User: The target is a flagellar basal body-associated FliL family protein from Piscirickettsia.

Target sequence: MKKVELKESLGYLEFDPPFTLRFLDASGRYQLLRLDFALAFQPKADYPKLLSKMPEMRHEVLSAIHNFTSNELATTSGRQKLKGELLAKMRKITKPVLKGQGQIKFVLITFMVMQ

Starting nanobody, numbered sequentially along the chain: QVQLQESGGGLVQPGGSLRLSCSASGSTDRIYKLGWYRQALGKQRELVANIHDGGYAKYIDSVKGRFTISRDNAKNMVYLQMNSLKPEDTAVYFCNARQVGREPPESIQSYWGQGTQVTVSS

This is the structural model for those sequences.
Amino acid sequence: MKKVELKESLGYLEFDPPFTLRFLDASGRYQLLRLDFALAFQPKADYPKLLSKMPEMRHEVLSAIHNFTSNELATTSGRQKLKGELLAKMRKITKPVLKGQGQIKFVLITFMVMQ
Amino acid sequence: QVQLQESGGGLVQPGGSLRLSCSASGSTDRIYKLGWYRQALGKQRELVANIHDGGYAKYIDSVKGRFTISRDNAKNMVYLQMNSLKPEDTAVYFCNARQVGREPPESIQSYWGQGTQVTVSS
Repeated sequence: MKKVELKESLGYLEFDPPFTLRFLDASGRYQLLRLDFALAFQPKADYPKLLSKMPEMRHEVLSAIHNFTSNELATTSGRQKLKGELLAKMRKITKPVLKGQGQIKFVLITFMVMQ
Repeated sequence: QVQLQESGGGLVQPGGSLRLSCSASGSTDRIYKLGWYRQALGKQRELVANIHDGGYAKYIDSVKGRFTISRDNAKNMVYLQMNSLKPEDTAVYFCNARQVGREPPESIQSYWGQGTQVTVSS
């Protein structure tokens, strides 16, 4: 008998298109970063409210990424630090439209490549 | 693992209708988005429509007003009703599912069906 266990009614918002940035590495060569980013939030009904903040959220994601070096983002600890900063920024941006009833639960980096 | 199977494709005359179906089986909990993509000969695969588990649907402009996406959560089915079909709708149509993994760090997995051919020709 399988047990139906509901993960709470989380919604997911993907940032489309993905983020593409250029970093200058220590050797003076540009590297391309592609990053696929998403938010987990509750309740699901807040999807349109979050979507209304997409331009501001995208700007802050770009700003946050630029505070990291390519070496930092290549490590698990650097990626976790980025996720923590993004979660805090997304919560700040969305708090006015969620009005204390909704919440960003966590962020996801669903793809990251540097070349 | 999620398995997706499309059905309902075929040959139809311009102005006709088809209804595509996609059944999802396997570990289907935590699928938060289902969608239809299409790929015409010599072109890249493109989104047609998707639907989130909250019921919010998105369509590309070329199909708005003609196509309707819907899902039946009890049957783990997603449908694409295609009306007023045009020759430019000719393509292989693929079902797609986006699923969140259970364990931290959370991940998103993407699953694809094998595709079903839709041909709109007189």

All structures and outcomes here come from computation, with no affinity measured.

Do R30E, D53W, Y56V and S107F reduce the binder's predicted affinity?

Reply: No, it seems steady. In CDR2, Trp53 trades a salt bridge to target Lys44 for broad packing that includes Tyr12, Phe41 and Tyr47, while Val56 loses Tyr47. In CDR1, Glu30 leaves target Lys7 and hydrogen-bonds to Tyr12. Position 107 still only grazes the target. The pose shifts, and gains and losses may cancel. The starting design remains the template for the next variant.

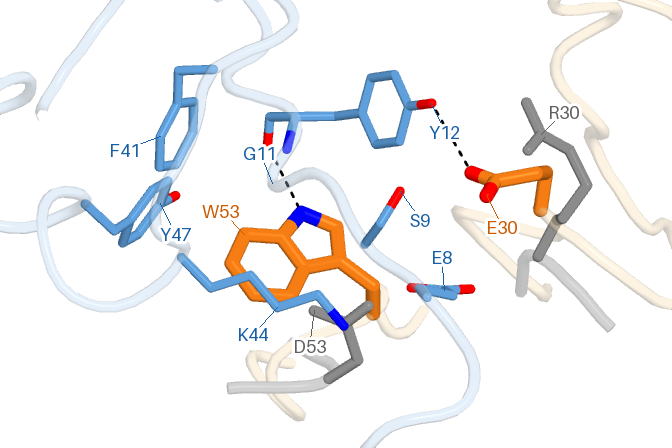
D53W and R30E near target Tyr12, Phe41, Lys44 and Tyr47, with old side chains gray, new ones orange and target residues blue. The close-ups each come from a single predicted structure, whose polar contacts are dashed; only those that persist from model to model count as bonds in the text.

User: Are Y32F, G54A and S107T likely to harm binding?

Reply: No, they are predicted to help greatly. In CDR1, Phe32 gives up tyrosine's hydrogen bond to target Glu14 but still packs against Tyr12 and Glu14. Ala54 adds a methyl against target Lys44 and Tyr47, where glycine made no lasting contact. Thr107 loses a faint touch on target Leu108. Snugger nonpolar packing may explain the gain, though no mutation is isolated. This variant becomes the template.

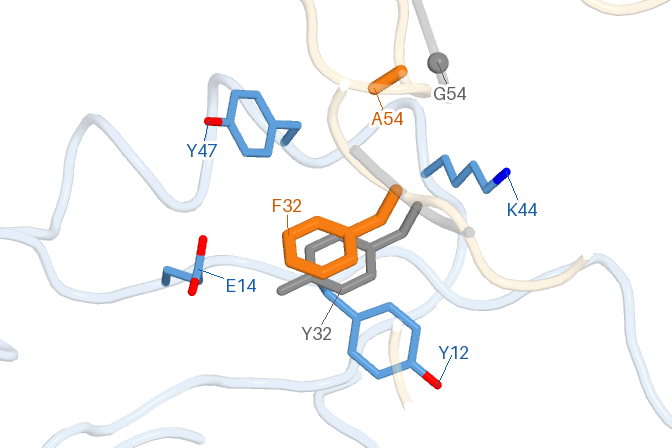
Y32F and G54A with target Tyr12, Glu14, Lys44 and Tyr47.

User: After D29S, A57P and P105D, how well should it bind?

Reply: Probably about as well as before. None of these loop positions holds a steady target contact before or after, which may explain the tolerance. The template stays.

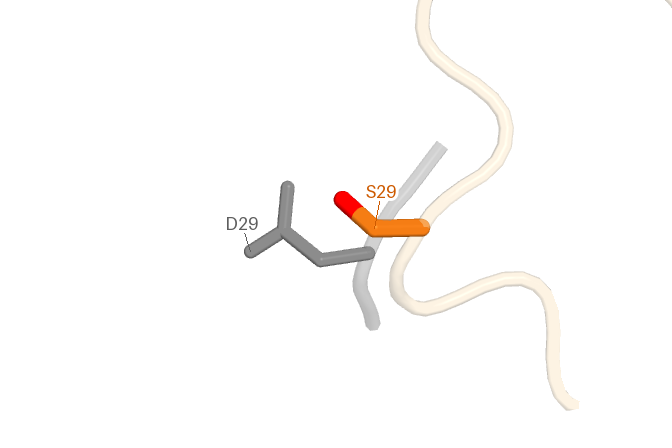
D29S, with no target residue close enough to draw.

User: If we make F32W, D53E, A54V and Y56H, do we lose predicted affinity?

Reply: Yes, it falls sharply, and no reliable pose emerges. The first three mutations enlarge side chains already resting on target Tyr12, Glu14 or Lys44, and His56 replaces a tyrosine lying against Tyr47. Crowding is plausible but unconfirmed.

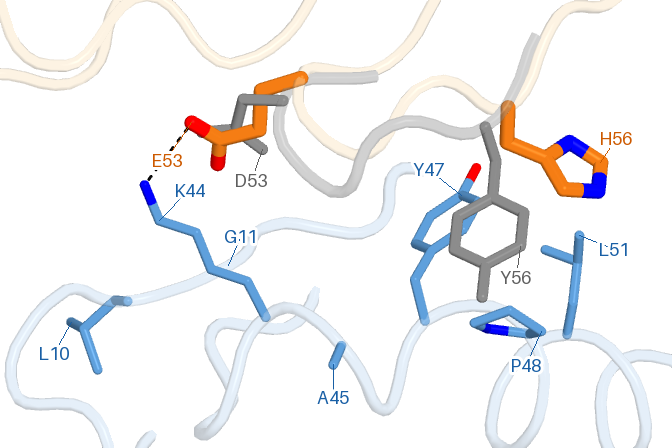
D53E and Y56H near target Lys44, Tyr47 and Pro48.

User: Characterise the predicted outcome of H52A, D53T and E106Y.

Reply: Impaired binding. Ala52 loses histidine's packing on target Tyr47 and its hydrogen bond to the Tyr12 backbone, and uncharged Thr53 cannot pair with Lys44. In CDR3, Tyr106 keeps target Phe106 but loses Leu108. The pose shifts, breaking binder Arg98's salt bridge to Glu14. These combined losses may account for the decline.

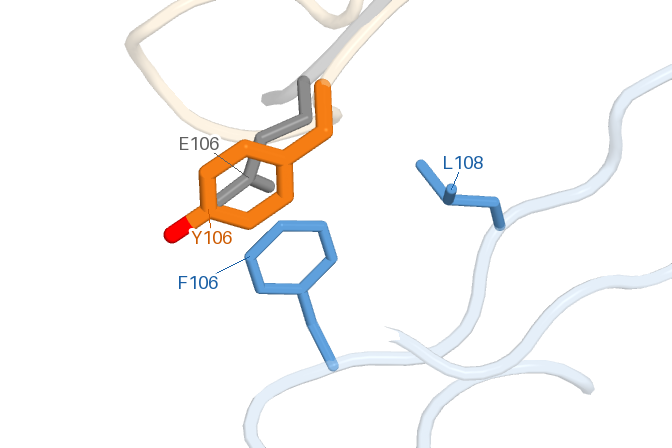
E106Y beside target Phe106 and Leu108, with the old binder overlaid on the new pose.

User: Are F32H, A54G and R98A expected to disrupt association?

Reply: Yes, severely, leaving no trustworthy pose. His32 brings polarity to the contact with target Tyr12 and Glu14, Gly54 removes the methyl facing Lys44 and Tyr47, and Ala98 removes a charge paired with Glu14. Any of these could contribute.

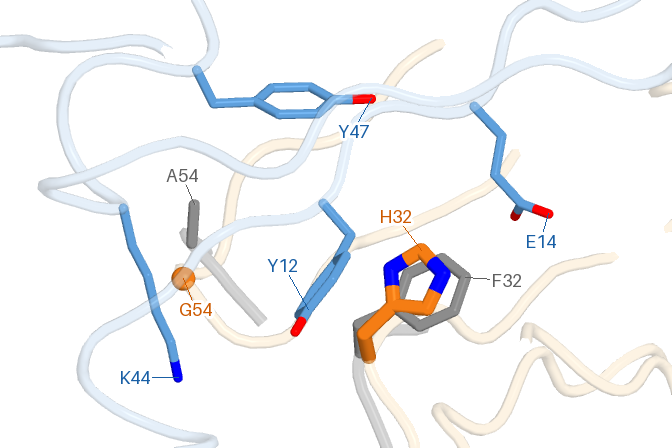
F32H and A54G with target Tyr12, Glu14, Lys44 and Tyr47.

User: Do R30G, F32V, Y56W and I108Y reduce predicted affinity?

Reply: Yes, it seems to drop steeply, and the model cannot place the binder with confidence. Gly30 cannot make arginine's hydrogen bond to target Tyr12, and Val32 lacks the ring that covered Tyr12 and Glu14. Trp56 adds bulk at the Tyr47 contact, as Tyr108 does at Glu14 and Thr110. Their separate effects are unknown.

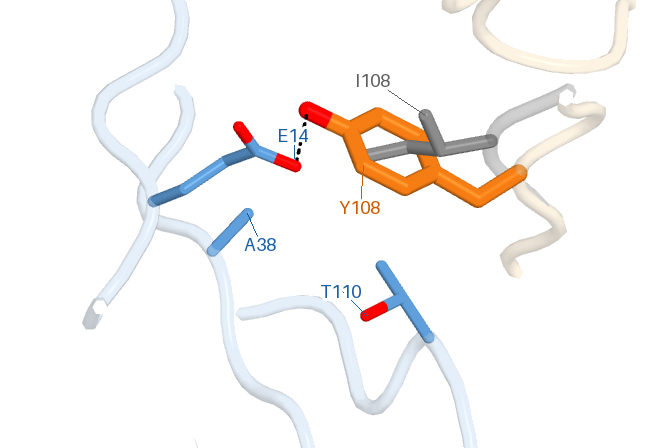
I108Y with target Glu14, Ala38 and Thr110.

User: Are F32L, K58E and V100Y likely to be harmful?

Reply: Yes, likely very harmful, with no convincing pose. Binder Phe32 and Val100 both rested on target Tyr12, so changing their shapes together may spoil that fit. Glu58 also puts a negative charge where lysine brushed the acidic target Asp16.

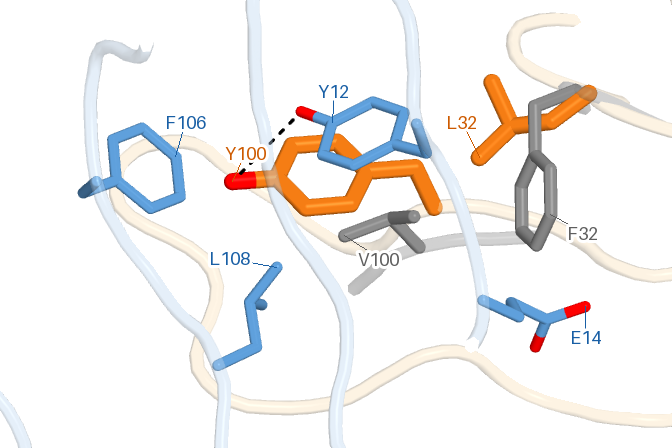
V100Y and F32L with target Tyr12, Glu14, Phe106 and Leu108.

User: After H52Q, A54E and T107S, how well should it bind?

Reply: Probably about as well as the template, which stays. Gln52 still packs on target Tyr47 and hydrogen-bonds to it instead of the Tyr12 backbone. Glu54 keeps Lys44 but loses Tyr47, and Ser107 grazes target Leu108. Binder Arg30 loses its bond to Tyr12. Glutamine appears to be a workable substitute for histidine.

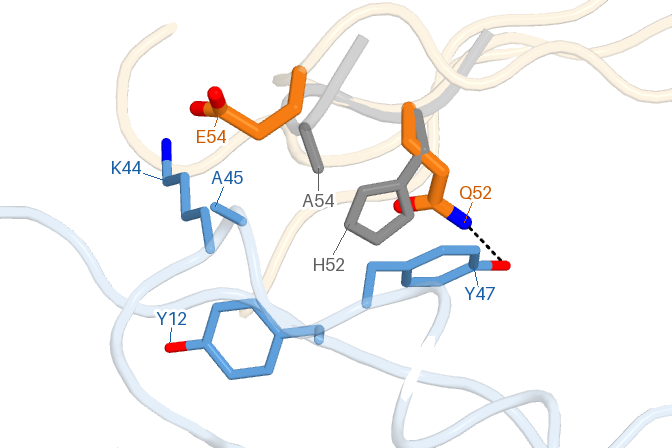
H52Q and A54E with target Tyr12, Lys44 and Tyr47.

User: With H52Q, A57L, V100I and P105D, do we lose affinity?

Reply: No, predicted affinity is kept, without enough change to replace the template. Gln52 packs on target Tyr47 without a hydrogen bond, and Leu57 stays clear. Ile100 keeps target Tyr12 and reaches Leu108, while Asp105's backbone bonds to Lys83. Binder Arg98 gains a salt bridge to target Asp36 but nears the like-charged Arg34, so the effects may offset.

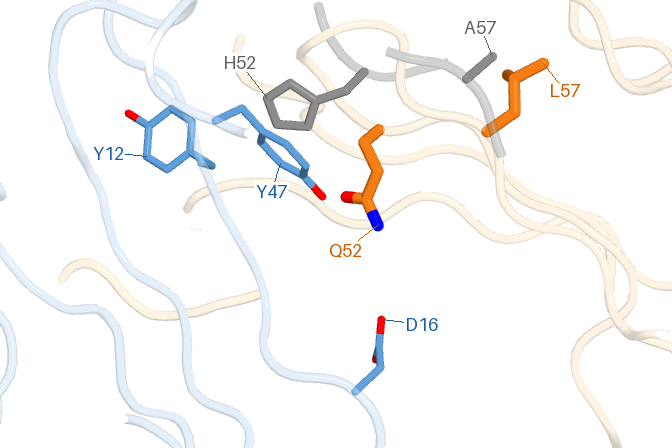
H52Q and A57L with target Tyr12, Asp16 and Tyr47.

User: Characterise the predicted outcome of F32L, K33R and D53Y.

Reply: Greatly impaired binding. Leu32 still touches target Tyr12 and Glu14, and Arg33 preserves the salt bridge to Glu14. Tyr53 abandons Lys44 for Gly11 and Tyr12, and binder Ile108 loses Thr110. The contacts hardly explain so large a drop, though leucine may fit less well than a flat ring.

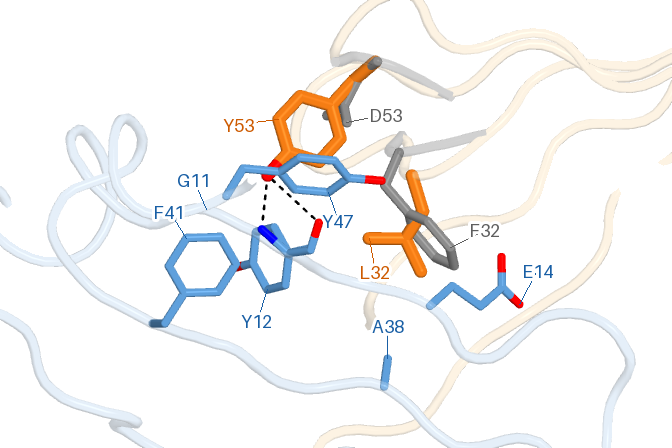
D53Y and F32L near target Gly11, Tyr12 and Glu14, with the old binder overlaid on the new pose.

User: Should D53N, Y56L and K58R disrupt association?

Reply: No, it looks unaffected in the model. Asn53 loses the salt bridge and only skims target Lys44. Leu56 maintains tyrosine's packing on Tyr47, and Arg58 moves from near target Asp16 onto Leu51. The Lys44 salt bridge thus seems dispensable in this setting. The template is unchanged.

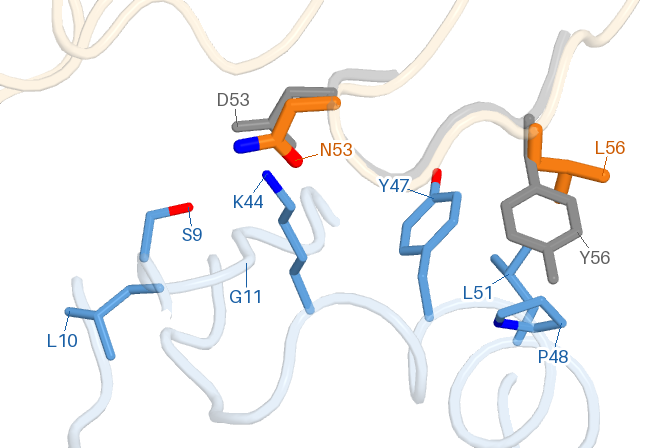
Y56L and D53N near target Lys44, Tyr47 and Pro48.

User: Do F32H, K33N, H52I and K58H reduce predicted affinity?

Reply: Yes, it seems to fall a long way, and the pose shifts. His32 keeps its packing and adds a hydrogen bond to target Glu14, but Asn33 loses the salt bridge there. Ile52 keeps Tyr47 without bonding to the Tyr12 backbone, and His58 only brushes Leu51. As with the original tyrosine, a hydrogen bond from position 32 seems no guarantee of a better fit.

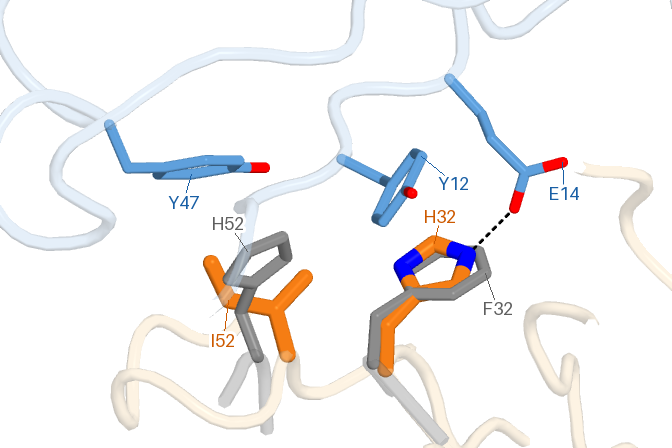
F32H and H52I with target Tyr12, Glu14 and Tyr47.

User: Are F32W, H52F and I108L likely to be harmful?

Reply: Yes, likely harmful. In a shifted pose, Trp32 keeps target Tyr12 but swaps Glu14 for Thr110, Phe52 leaves Tyr12 and Tyr47 for Glu14, and binder Leu108 retains only Thr110. Binder Lys33 loses its salt bridge to Glu14. The larger rings may disturb the arrangement around that glutamate.

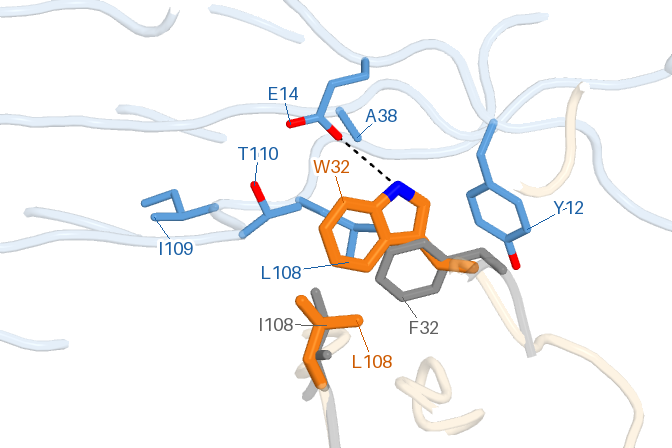
F32W and I108L near target Tyr12, Glu14 and Thr110, with the old binder overlaid on the new pose.

User: After F32D, R98H and I108T, how well should it bind?

Reply: Probably far less well, and no dependable pose is found. All three original residues contacted target Glu14. Asp32 brings a like charge, His98 is shorter than arginine and mostly neutral, and Thr108 offers less nonpolar surface, so both charge pairing and packing may suffer.

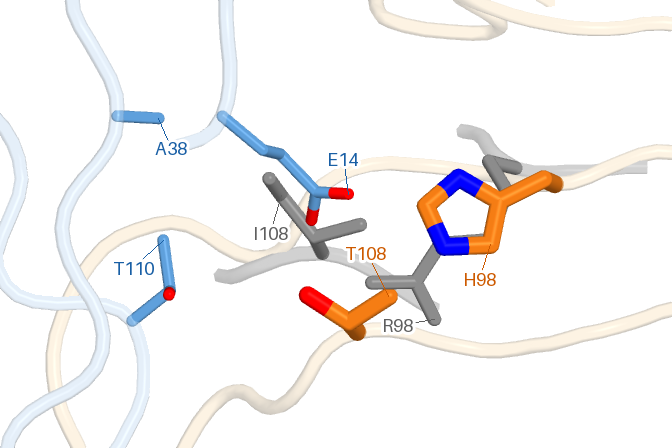
I108T and R98H with target Glu14, Ala38 and Thr110.

User: If we make F32L, Y56A, R98S and I108L, do we lose predicted affinity?

Reply: Yes, it falls. Leu32 holds on to target Tyr12 and Glu14, but Ala56 loses Tyr47, Ser98 loses the Glu14 salt bridge, and binder Leu108 keeps only Thr110. As the pose shifts, binder His52 also leaves Tyr47. Weaker support at both Glu14 and Tyr47 is a plausible cause.

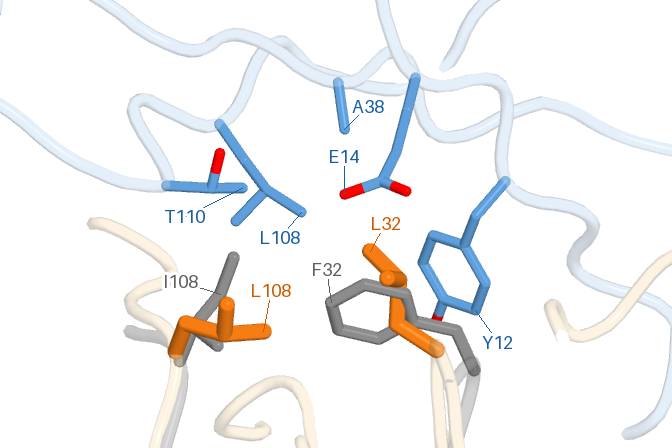
F32L and I108L near target Tyr12, Glu14 and Thr110, with the old binder overlaid on the new pose.

User: Characterise the predicted outcome of F32W, H52W and E106M.

Reply: Severely impaired binding, without a credible pose. Both tryptophans replace smaller rings that contacted target Tyr12 and may be too bulky there. Met106 removes the charge from a side chain that lay against target Phe106 and Leu108, with unknown effect.

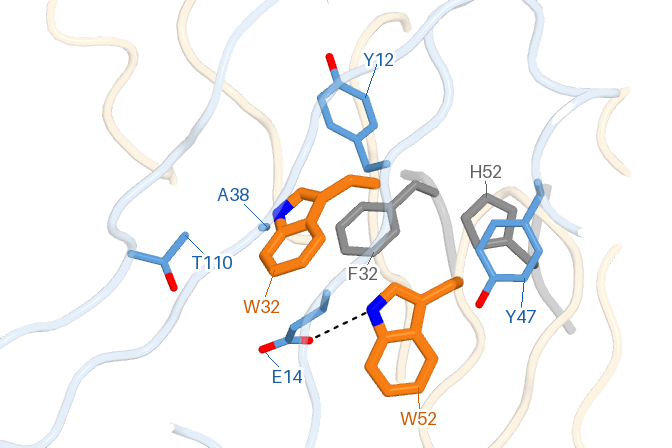
F32W and H52W near target Tyr12, Glu14 and Tyr47.

User: Are R30G, H52Q, A57P and R102A expected to disrupt association?

Reply: No, they are predicted to promote it, and this variant becomes the template. Gly30 gives up the hydrogen bond to target Tyr12. Gln52 trades its bond to the Tyr12 backbone for one to Tyr47, and Pro57 makes no contact. Ala102's backbone bonds to target Lys7, which arginine did not engage, and binder Ile108 gains target Leu108. H52Q and A57P each appeared in neutral variants, so removing the arginines may matter, perhaps by easing the approach to Lys7, but nothing isolates this.

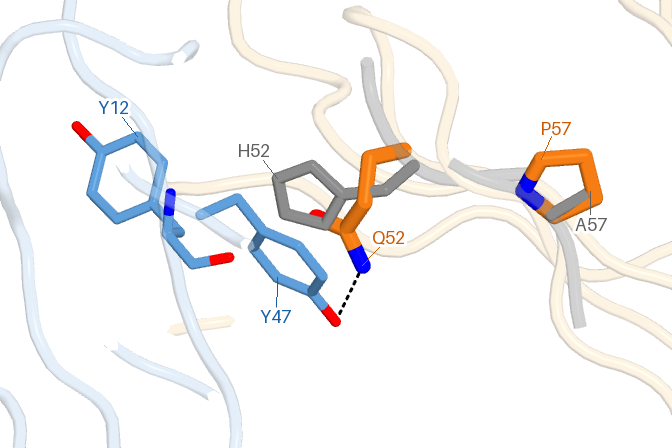
H52Q and A57P with target Tyr12 and Tyr47.

User: Do D29F, P57T and P105D reduce predicted affinity?

Reply: Yes, it seems to decrease. Phe29 replaces an aspartate close to the like-charged target Glu8 and packs on Val4, Lys7 and Glu8. Positions 57 and 105 remain out of contact. These apparently favorable changes don't explain the loss, although removing proline could loosen CDR2. The template stays.

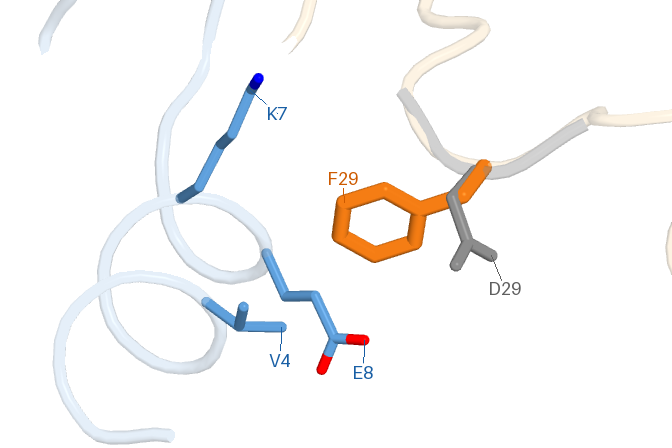
D29F with target Val4, Lys7 and Glu8.

User: Which design is best overall?

Reply: The one carrying Y32F, G54A and S107T, followed by R30G, H52Q, A57P and R102A. It is predicted to bind far better than the starting design, with moderate confidence in its interface.

Final sequence: QVQLQESGGGLVQPGGSLRLSCSASGSTDGIFKLGWYRQALGKQRELVANIQDAGYPKYIDSVKGRFTISRDNAKNMVYLQMNSLKPEDTAVYFCNARQVGAEPPETIQSYWGQGTQVTVSS

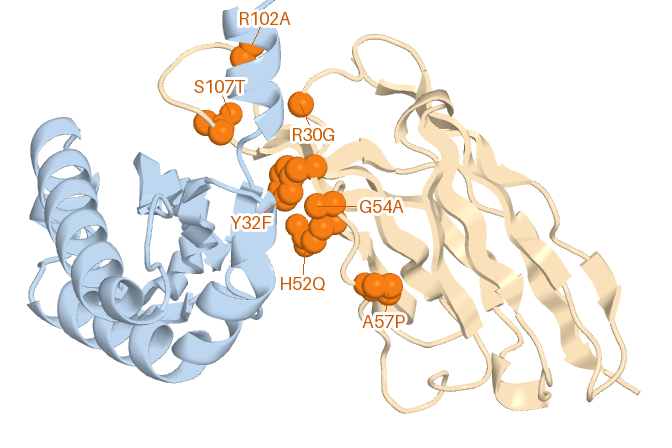
The final complex, with the target pale blue, the binder pale orange and side chains that differ from the start as orange spheres.

User: What does this target want from a binder?

Reply: The predictions favor nonpolar packing on the target's strand residues Tyr12 and Glu14, with positive charge alongside. Binder Phe32 covers both, Val100 rests on Tyr12, and Ile108 meets Glu14 and target Leu108. Lys33 and Arg98 form salt bridges to Glu14, with Lys33 also reaching Asp16. Every variant replacing Phe32 fares worse, as does every one changing Lys33, Arg98, Ile108 or Glu106, which lies against target Phe106. Other mutations always accompany these changes, so their individual importance is inferred.

The helical patch at target Lys44 and Tyr47 allows more variety. The predictions favor glutamine or histidine at binder position 52, alanine at 54 with glutamate tolerated, and tyrosine or leucine at 56. Asp53 pairs with Lys44 but appears replaceable. Near target Lys7, the best design has small, uncharged residues, including Ala102 with its backbone hydrogen bond.

The predictions argue against large aromatics at 52, swapping out Phe32, and stripping positive charge from around Glu14. Extra contacts alone, as with Phe29, do not ensure better predicted binding.